# A nanobody against an archaeal ArsR-family regulator: problems and solutions

## The starting design and how it sits

The target is an ArsR family transcriptional regulator from Archaea, possibly one domain of the full protein. Every structure and every binding effect described here is computed; none has been measured.

Target sequence: MKTLSDEEAEKFIMNILREKGKMKTGDVEKEMEKLGAKCPDESVRFLSMLRMKNKIKGKLSVEDKGWMWWI

The binder is a nanobody of 124 residues, numbered straight along the chain rather than by an antibody scheme.

Starting binder sequence: QVQLQESGGGLVQAGGSLRLSCAASGRTDGLEIMGWFRQAPGKEREFVAAVDLSSGSTYYADSVKGRFTISRDNAKNTVFLQMNSLKPEDTAVYYCAGVVITKGSGGYQIYMYWGKGTQVTVSS

In silico complex, binder last:
């Protein structure tokens, strides 16, 4: 398990969302773990930064019981 | 509720510099990211710069890299945008933005707050 840099974390998240589409915060974390990687802090911080930069979208979904993220 | 107040905008000649400030007040618990956007007349609001208040990591739009620097004063919940080598195409209303992240019983709560904006005008 490799702890990524901030820049690496953003790149990994972007690749995951590009390849697999819309998913929950916890699902992003699971996909990162499959790649042997983890964010240097809580993944929601990096997801929120990407959303602020207009690289991804995010919305709280009652049906999915959490935040959903997608490009 | 977080209030964001920008200051430091104005009129400047091309090649000049300005420093914008943004003070966050109110319920700043969980304020994790602050940054700047801008909107020129007839254009969409665009990302300029951001800082992760926990790690100190900074991020910039390509159009401003090397000319703009975002910084912070954690003691005052304030971020700054130092704008150097200004060009007429930097003319816009500059908005401060903040992201509050808190963990509740039902998961994360994420709120985005915006300031009212400050005008920056760069004359040729």
């Amino acid at each position: 398990m490799k702890t990524l840099s901030d820049e690496e974390a953003e790149k990994f998240i972007m690749n995951i969302l590009r390849e697999k589409g819309k998913m929950k915060t916890g699902d992003v974390e699971k996909e990162m773990e499959k790649l042997g990687a983890k964010c240097p802090d809580e993944s929601v911080r990096f997801l929120s930064m990407l959303r602020m930069k207009n690289k991804i979208k995010g919305k709280l979904s009652v049906e999915d019981k959490g935040w959903m993220w997608w490009i | 509720q977080v209030q964001l107040q920008e200051s430091g905008g104005g009129l400047v000649q091309a090649g000049g510099s300005l420093r914008l400030s943004c003070a966050a007040s109110g319920r700043t618990d969980g304020l994790e990211i602050m940054g700047w956007f801008r909107q020129a007349p007839g254009k969409e609001r665009e990302f300029v710069a951001a800082v992760d208040l926990s790690s100190g990591s900074t991020y910039y739009a390509d159009s401003v890299k090397g000319r703009f620097t975002i910084s912070r004063d954690n003691a005052k919940n304030t971020v700054f945008l130092q704008m150097n080598s200004l060009k007429p195409e930097d003319t816009a209303v500059y908005y401060c933005a903040g992201v509050v992240i808190t963990k509740g019983s039902g998961g994360y709560q994420i709120y985005m707050y915006w300031g009212k904006g400050t005008q920056v005008t760069v004359s040729s």

In the starting model, all three binding loops (CDRs) reach the target. From CDR1, Glu32 forms a salt bridge with the target's Arg45, and Ile33 rests against its Ser48, Met49 and Met52. From CDR2, Asp52 also pairs with Arg45, Ser55 and Ser57 hydrogen-bond to Asp6, and Tyr59 reaches Glu10, Met49 and Lys53. From CDR3, Tyr108 meets Glu42, Val44 and Trp67, while Ile110 lies against Val44, Trp67 and Trp69, and Met112 touches Met52.

Each round makes one or two replacements in the current lead, which at first is this design. Only a round predicted to bind better passes its replacements on.

## Isoleucine 33 to glutamate

Problem: In CDR1, Ile33 packs against the target's Ser48, Met49 and Met52. Does isoleucine 33 to glutamate impair predicted binding?

Solution: Yes, binding is predicted to be impaired, and the lead stands. The model cannot place Glu33 with confidence. A likely reason is that a charged side chain suits a surface rich in methionine poorly.

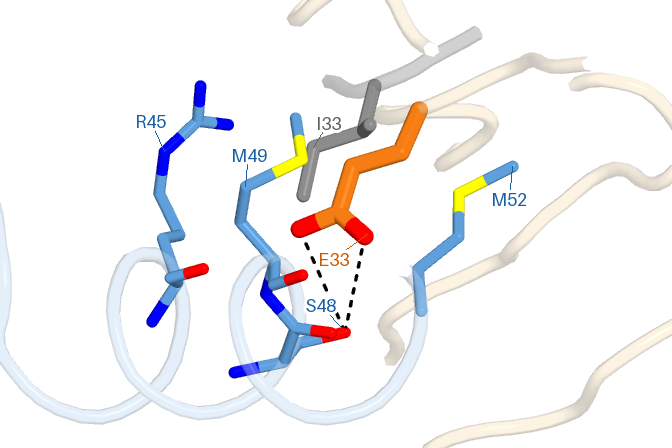
Close-up of isoleucine 33 to glutamate: old side chain gray, new one orange, and the target's Arg45, Ser48, Met49 and Met52 blue. Here and below, any dashes link polar atoms that lie close in one sampled model; the text goes by what most predictions agree on, which may be fewer bonds.

## Serine 55 to aspartate

Problem: Ser55, in CDR2, hydrogen-bonds to the target's Asp6. True or false: serine 55 to aspartate strengthens predicted binding.

Solution: False; binding is predicted to get weaker, and the lead is unchanged. The new side chain has no dependable position in the model. Aspartate probably brings a negative charge too near Asp6, which is negative itself.

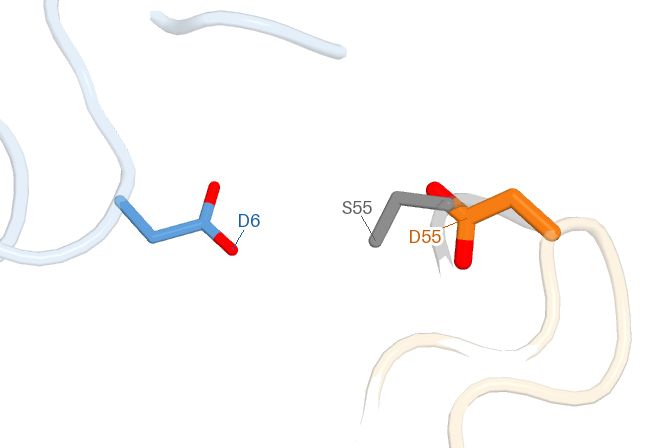
Close-up of serine 55 to aspartate, with the target's Asp6.

## Serine 54 to valine

Problem: Next door in CDR2, Ser54 makes only marginal contact with the target's Asp41 and Arg45. Would you expect serine 54 to valine to loosen the binder's predicted hold?

Solution: No, the hold is predicted to tighten, and by a large margin. Val54 now packs against Arg45, as do the binder's Ile33 and Asp52, although Glu32 loses its salt bridge with Arg45 and Tyr59 its hydrogen bond to Glu10. Valine's nonpolar surface may suit the carbon chain of Arg45 better than serine does. Valine 54 is carried forward in the new current lead.

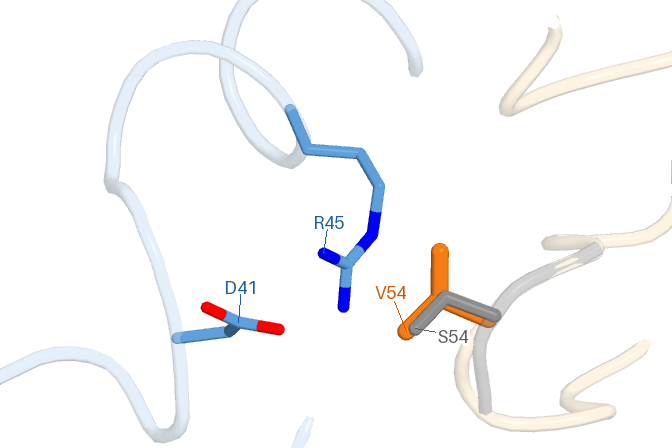
Close-up of serine 54 to valine, with the target's Asp41 and Arg45.

## Valine 54 to asparagine, with serine 55 to phenylalanine

Problem: Val54 packs on the target's Arg45, and Ser55 hydrogen-bonds to Asp6. True or false: compared with the current lead, this pair of replacements changes predicted binding very little.

Solution: False; binding is predicted to deteriorate badly, so both are dropped. Neither new side chain settles into a trustworthy position. Phenylalanine cannot replace serine's side-chain hydrogen bond, which may contribute, but the round cannot divide the blame.

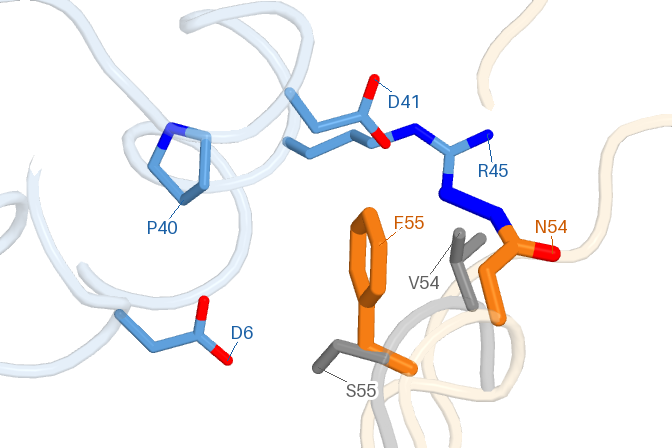
Close-up of valine 54 to asparagine and serine 55 to phenylalanine, with the target's Asp6, Pro40, Asp41 and Arg45.

## Serine 57 to valine, with isoleucine 101 to leucine

Problem: Ser57, in CDR2, hydrogen-bonds to the target's Asp6 and packs on it; Ile101, in CDR3, packs on Arg45. Could I trouble you to assess whether this pair makes a better or a worse binder?

Solution: A much worse binder, by prediction; the lead stays. Val57 scarcely meets Asp6, while Leu101 packs on both Val44 and Arg45. Glu32 and Tyr59 regain their polar contacts with Arg45 and Glu10, but Tyr108 loses its hydrogen bond to Glu42. Valine's inability to hydrogen-bond through its side chain is a plausible factor, though the two replacements are not separated.

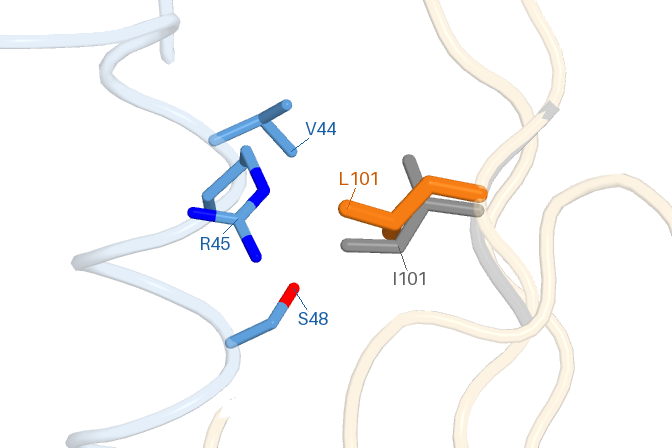
Close-up of isoleucine 101 to leucine, with the target's Val44, Arg45 and Ser48.

## Tyrosine 108 to arginine

Problem: Tyr108, in CDR3, hydrogen-bonds to the target's Glu42, packs on Val44 and makes a hydrogen bond to Trp67 through its own backbone. Give me a call on tyrosine 108 to arginine: keep, cut, or indifferent?

Solution: Cut; predicted binding worsens. Arg108 gains a salt bridge with Glu42 and still packs on Val44, but the backbone bond to Trp67 is gone. That loss may outweigh the new charge pairing.

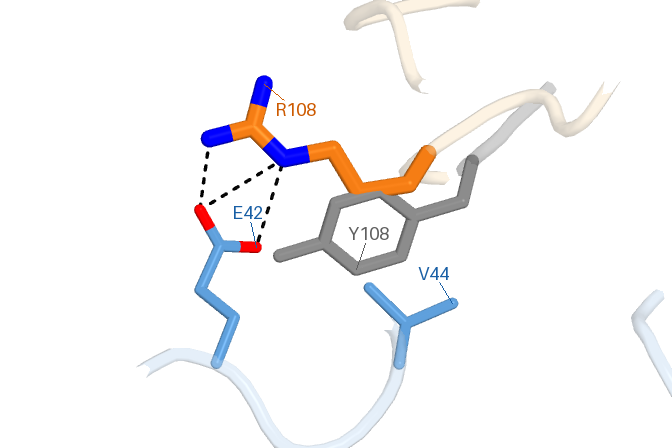
Close-up of tyrosine 108 to arginine, with the target's Glu42 and Val44.

## Serine 105 to proline, with methionine 112 to arginine

Problem: Both residues sit in CDR3. Ser105 has no lasting contact with the target, while Met112 packs on its Met52. Does this pair impair predicted binding?

Solution: No, it is predicted to improve binding. Pro105 also lacks a lasting contact, and Arg112 comes close to the target's Arg51, a pairing of like charges that would not be expected to help. Glu32 regains its salt bridge with Arg45, while Ile33 and Asp52 no longer pack there. The contacts do not explain the gain or assign it to either replacement. Both are carried into the new current lead.

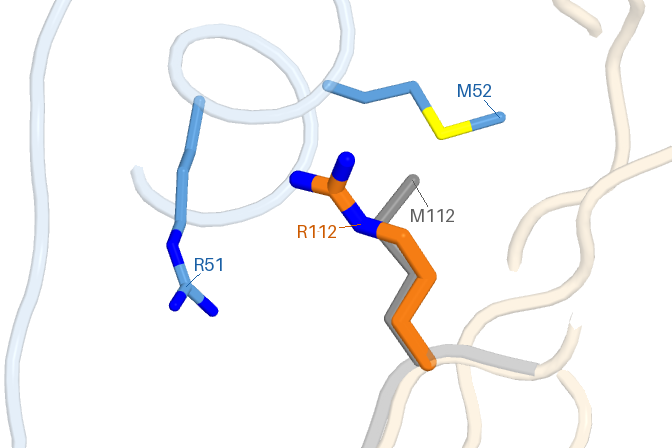
Close-up of methionine 112 to arginine, with the target's Arg51 and Met52.

## Serine 55 to tyrosine

Problem: Ser55 still hydrogen-bonds to the target's Asp6. True or false: serine 55 to tyrosine strengthens predicted binding.

Solution: False; binding is predicted to get much weaker, and serine stays. Tyr55 hydrogen-bonds to Asp41 instead and packs on Asp41 and Arg45. Meanwhile Ala50 loses Met49 and Tyr59 loses its packing on Glu10. The much larger side chain probably disturbs its neighbors.

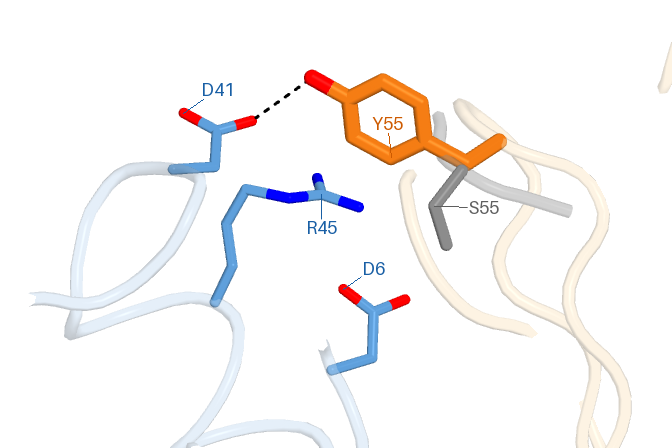
Close-up of serine 55 to tyrosine, with the target's Asp6, Asp41 and Arg45.

## Tyrosine 108 to asparagine

Problem: In the current lead, Tyr108 hydrogen-bonds to the target's Glu42, packs on Val44 and keeps its backbone bond to Trp67. Would you expect tyrosine 108 to asparagine to loosen the predicted hold?

Solution: No, the hold is predicted to be about the same, so the lead keeps tyrosine. Asn108 loses the bond to Glu42 but retains both Val44 and the backbone bond to Trp67. Those retained contacts may be enough here.

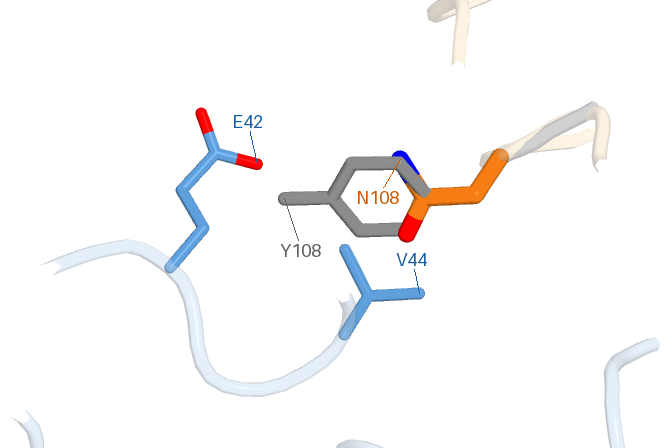
Close-up of tyrosine 108 to asparagine, with the target's Glu42 and Val44.

## Isoleucine 110 to valine

Problem: Ile110, in CDR3, packs on the target's Val44, Trp67 and Trp69. True or false: compared with the current lead, isoleucine 110 to valine changes predicted binding very little.

Solution: False; binding is predicted to deteriorate, and isoleucine stays. Val110 reaches only Trp67, and Tyr108 loses its backbone bond to that same tryptophan. Valine is smaller, so it probably fills this nonpolar site less well.

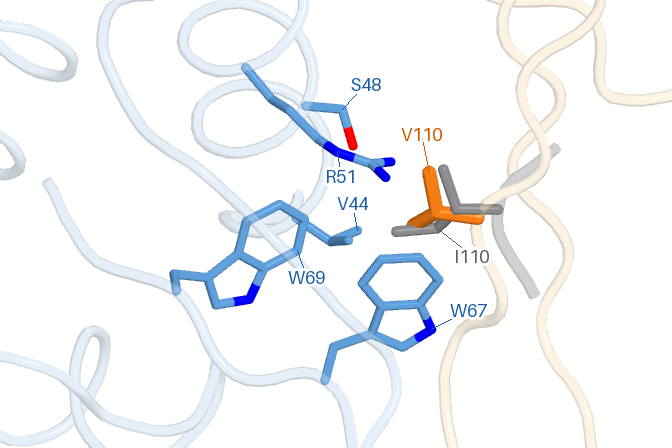
Close-up of isoleucine 110 to valine, with the target's Val44, Ser48, Arg51, Trp67 and Trp69.

## Glutamate 32 to lysine

Problem: Glu32, in CDR1, forms a salt bridge with the target's Arg45. Could I trouble you to assess whether glutamate 32 to lysine makes a better or a worse binder?

Solution: A better binder, by prediction. Lys32 packs on Arg45 despite their like charges, and Tyr108 adds packing on Glu42. The contacts do not account for the gain, since a salt bridge is lost. Lysine 32 joins the current lead.

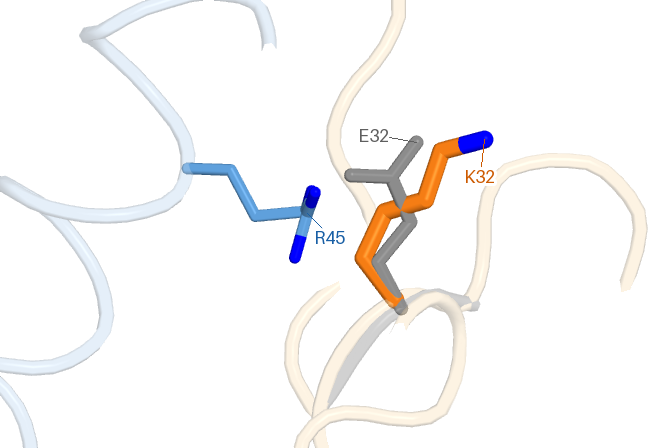
Close-up of glutamate 32 to lysine, with the target's Arg45.

## Arginine 112 to tyrosine

Problem: Arg112 lies near the target's Arg51, like charge facing like. Give me a call on arginine 112 to tyrosine: keep, cut, or indifferent?

Solution: Cut; predicted binding worsens. Yet Tyr112 hydrogen-bonds to the backbone of the target's Ser48 and packs on Arg51, so the visible contacts look richer. They offer no explanation for the decline.

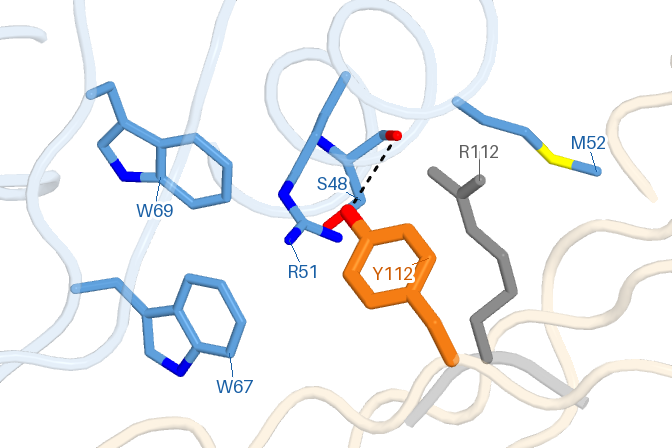
Close-up of arginine 112 to tyrosine, with the target's Ser48, Arg51, Met52, Trp67 and Trp69.

## Tyrosine 59 to leucine, with isoleucine 110 to threonine

Problem: Tyr59 packs on the target's Glu10, Met49 and Lys53; Ile110 packs on Val44, Trp67 and Trp69. Does this pair impair predicted binding?

Solution: Yes, binding is predicted to be severely impaired, and the lead stands. Neither new side chain can be placed reliably. Threonine is more polar than isoleucine, a likely handicap beside the tryptophans, but Leu59 may share the blame.

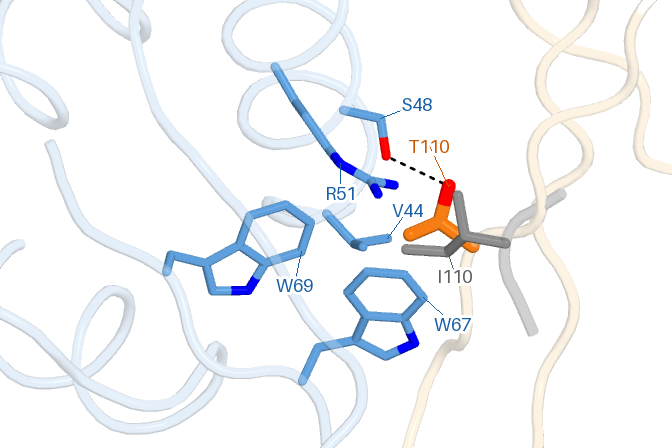
Close-up of isoleucine 110 to threonine, with the target's Val44, Ser48, Arg51, Trp67 and Trp69.

## Aspartate 52 to asparagine

Problem: Asp52, in CDR2, packs on the target's Arg45 and forms a salt bridge with it, though it also lies near the negative Asp6. True or false: aspartate 52 to asparagine strengthens predicted binding.

Solution: False; binding is predicted to get much weaker, so aspartate stays. Asn52 hydrogen-bonds to both Asp6 and Arg45 and still packs on Arg45. Being neutral, it cannot form the salt bridge, which is the likeliest reason for the loss.

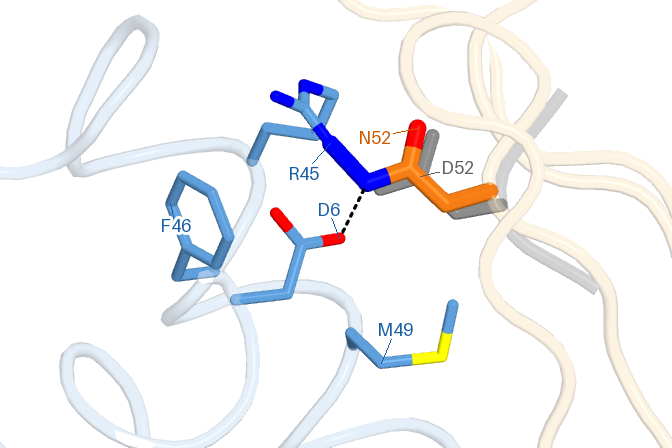
Close-up of aspartate 52 to asparagine, with the target's Asp6, Arg45, Phe46 and Met49.

## Methionine 34 to histidine, with tyrosine 108 to phenylalanine

Problem: Met34, in CDR1, only grazes the target's Met52. Tyr108 hydrogen-bonds to Glu42, packs on Glu42 and Val44, and bonds to Trp67 through its backbone. Would you expect this pair to loosen the predicted hold?

Solution: Yes, it is predicted to loosen greatly, and neither replacement is kept. His34 still only grazes Met52. Phe108 keeps its packing but loses both hydrogen bonds, and Lys32 no longer packs on Arg45. The lost bonds may matter, but histidine's share is unknown.

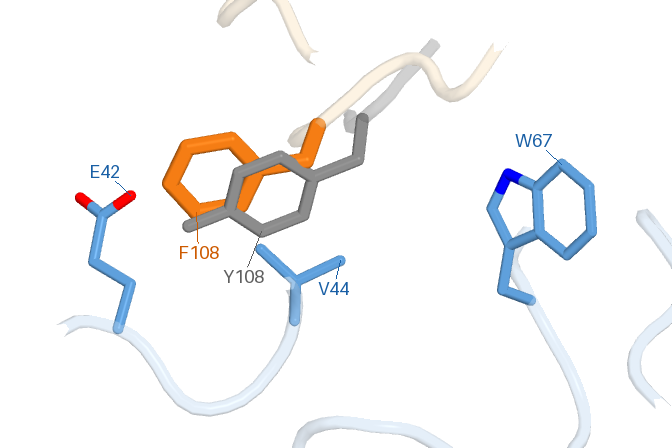
Close-up of tyrosine 108 to phenylalanine, with the target's Glu42, Val44 and Trp67.

## Isoleucine 33 to tyrosine, with alanine 97 to leucine

Problem: Ile33 packs on the target's Ser48, Met49 and Met52, while Ala97, in CDR3, makes only slight contact with Met52. True or false: compared with the current lead, this pair changes predicted binding very little.

Solution: False; binding is predicted to deteriorate sharply, and the lead stands. Tyr33 keeps the old contacts, adds packing on Arg45 and hydrogen-bonds to that residue's backbone; Leu97 packs on Met52. Only Lys32's packing on Arg45 disappears. Both new side chains are bulkier, so crowding is possible, but the contacts do not show it.

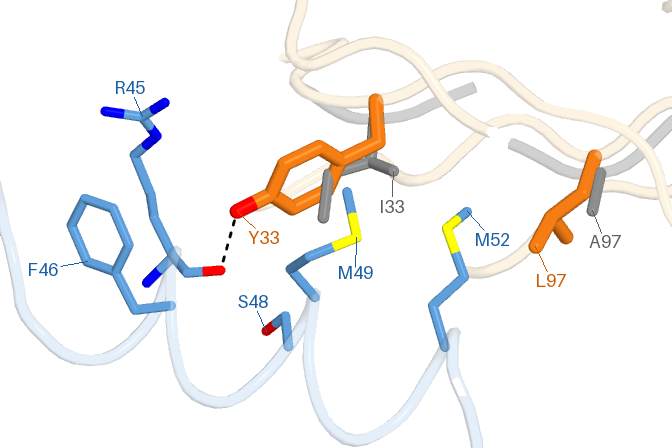
Close-up of isoleucine 33 to tyrosine and alanine 97 to leucine, with the target's Arg45, Phe46, Ser48, Met49 and Met52.

## Glycine 104 to isoleucine

Problem: Gly104, in CDR3, has no lasting contact with the target. Could I trouble you to assess whether glycine 104 to isoleucine makes a better or a worse binder?

Solution: Neither; it is predicted to stay comparable, and glycine is retained. Ile104 also finds no lasting contact, although neighboring Lys103 gains a salt bridge with Glu42. With no direct contact before or after, a flat result is unsurprising.

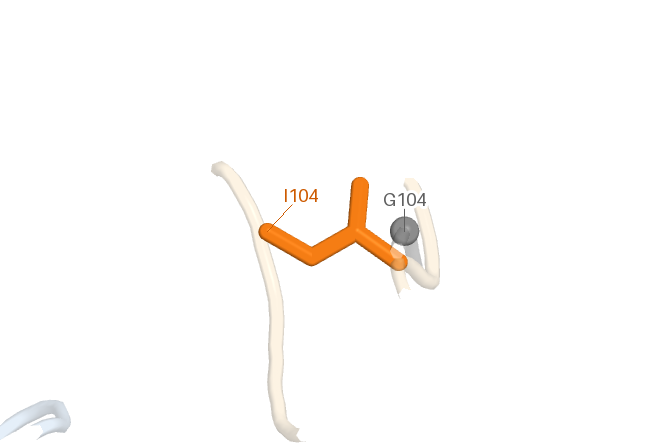
Close-up of glycine 104 to isoleucine, where no target residue is close enough to be drawn.

## The final design

The best design overall is the lead that adopted lysine 32. It differs from the start by glutamate 32 to lysine, serine 54 to valine, serine 105 to proline and methionine 112 to arginine, and its predicted binding is far better.

Final binder sequence: QVQLQESGGGLVQAGGSLRLSCAASGRTDGLKIMGWFRQAPGKEREFVAAVDLVSGSTYYADSVKGRFTISRDNAKNTVFLQMNSLKPEDTAVYYCAGVVITKGPGGYQIYRYWGKGTQVTVSS

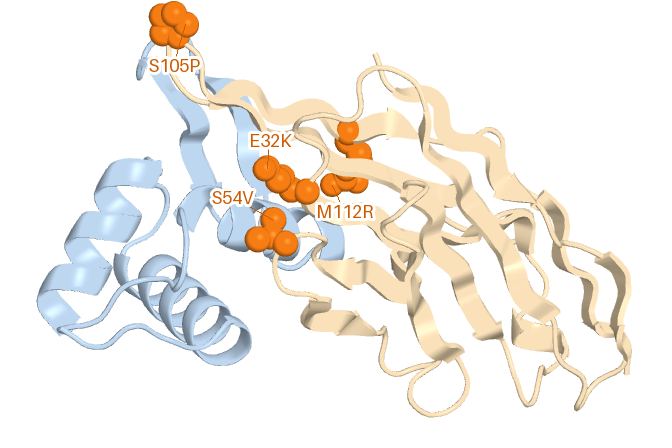
The whole final complex, target pale blue and binder pale orange, with the side chains that differ from the start as orange spheres.

## What this target wants from a binder

Around the target's Arg45, the predictions favor aspartate at 52, where neutral asparagine fares far worse, and nonpolar valine at 54. They also favor lysine over glutamate at 32, for reasons the contacts leave open.

Near Asp6, small serine is favored at 55: aspartate and tyrosine each do worse alone, and phenylalanine fails in company. Serine at 57 also looks worth keeping, but valine there was tried only alongside another replacement.

Against the methionines, isoleucine at 33 is favored over glutamate; tyrosine's poor showing is shared with leucine 97. Beside the tryptophans, isoleucine at 110 is favored over the smaller valine, and probably over threonine. Tyrosine 59 seems best left alone, on evidence from a paired round only.

At 108, tyrosine and asparagine are predicted to be equivalent, while arginine is worse. The backbone bond to Trp67 survives with asparagine but not with arginine, so it is worth protecting. At 112, arginine is favored over tyrosine; its advantage over methionine is entangled with proline 105.

The predictions therefore advise against adding negative charge near Asp6, shrinking the nonpolar contact at 110, or trusting a richer set of contacts to mean a better binder.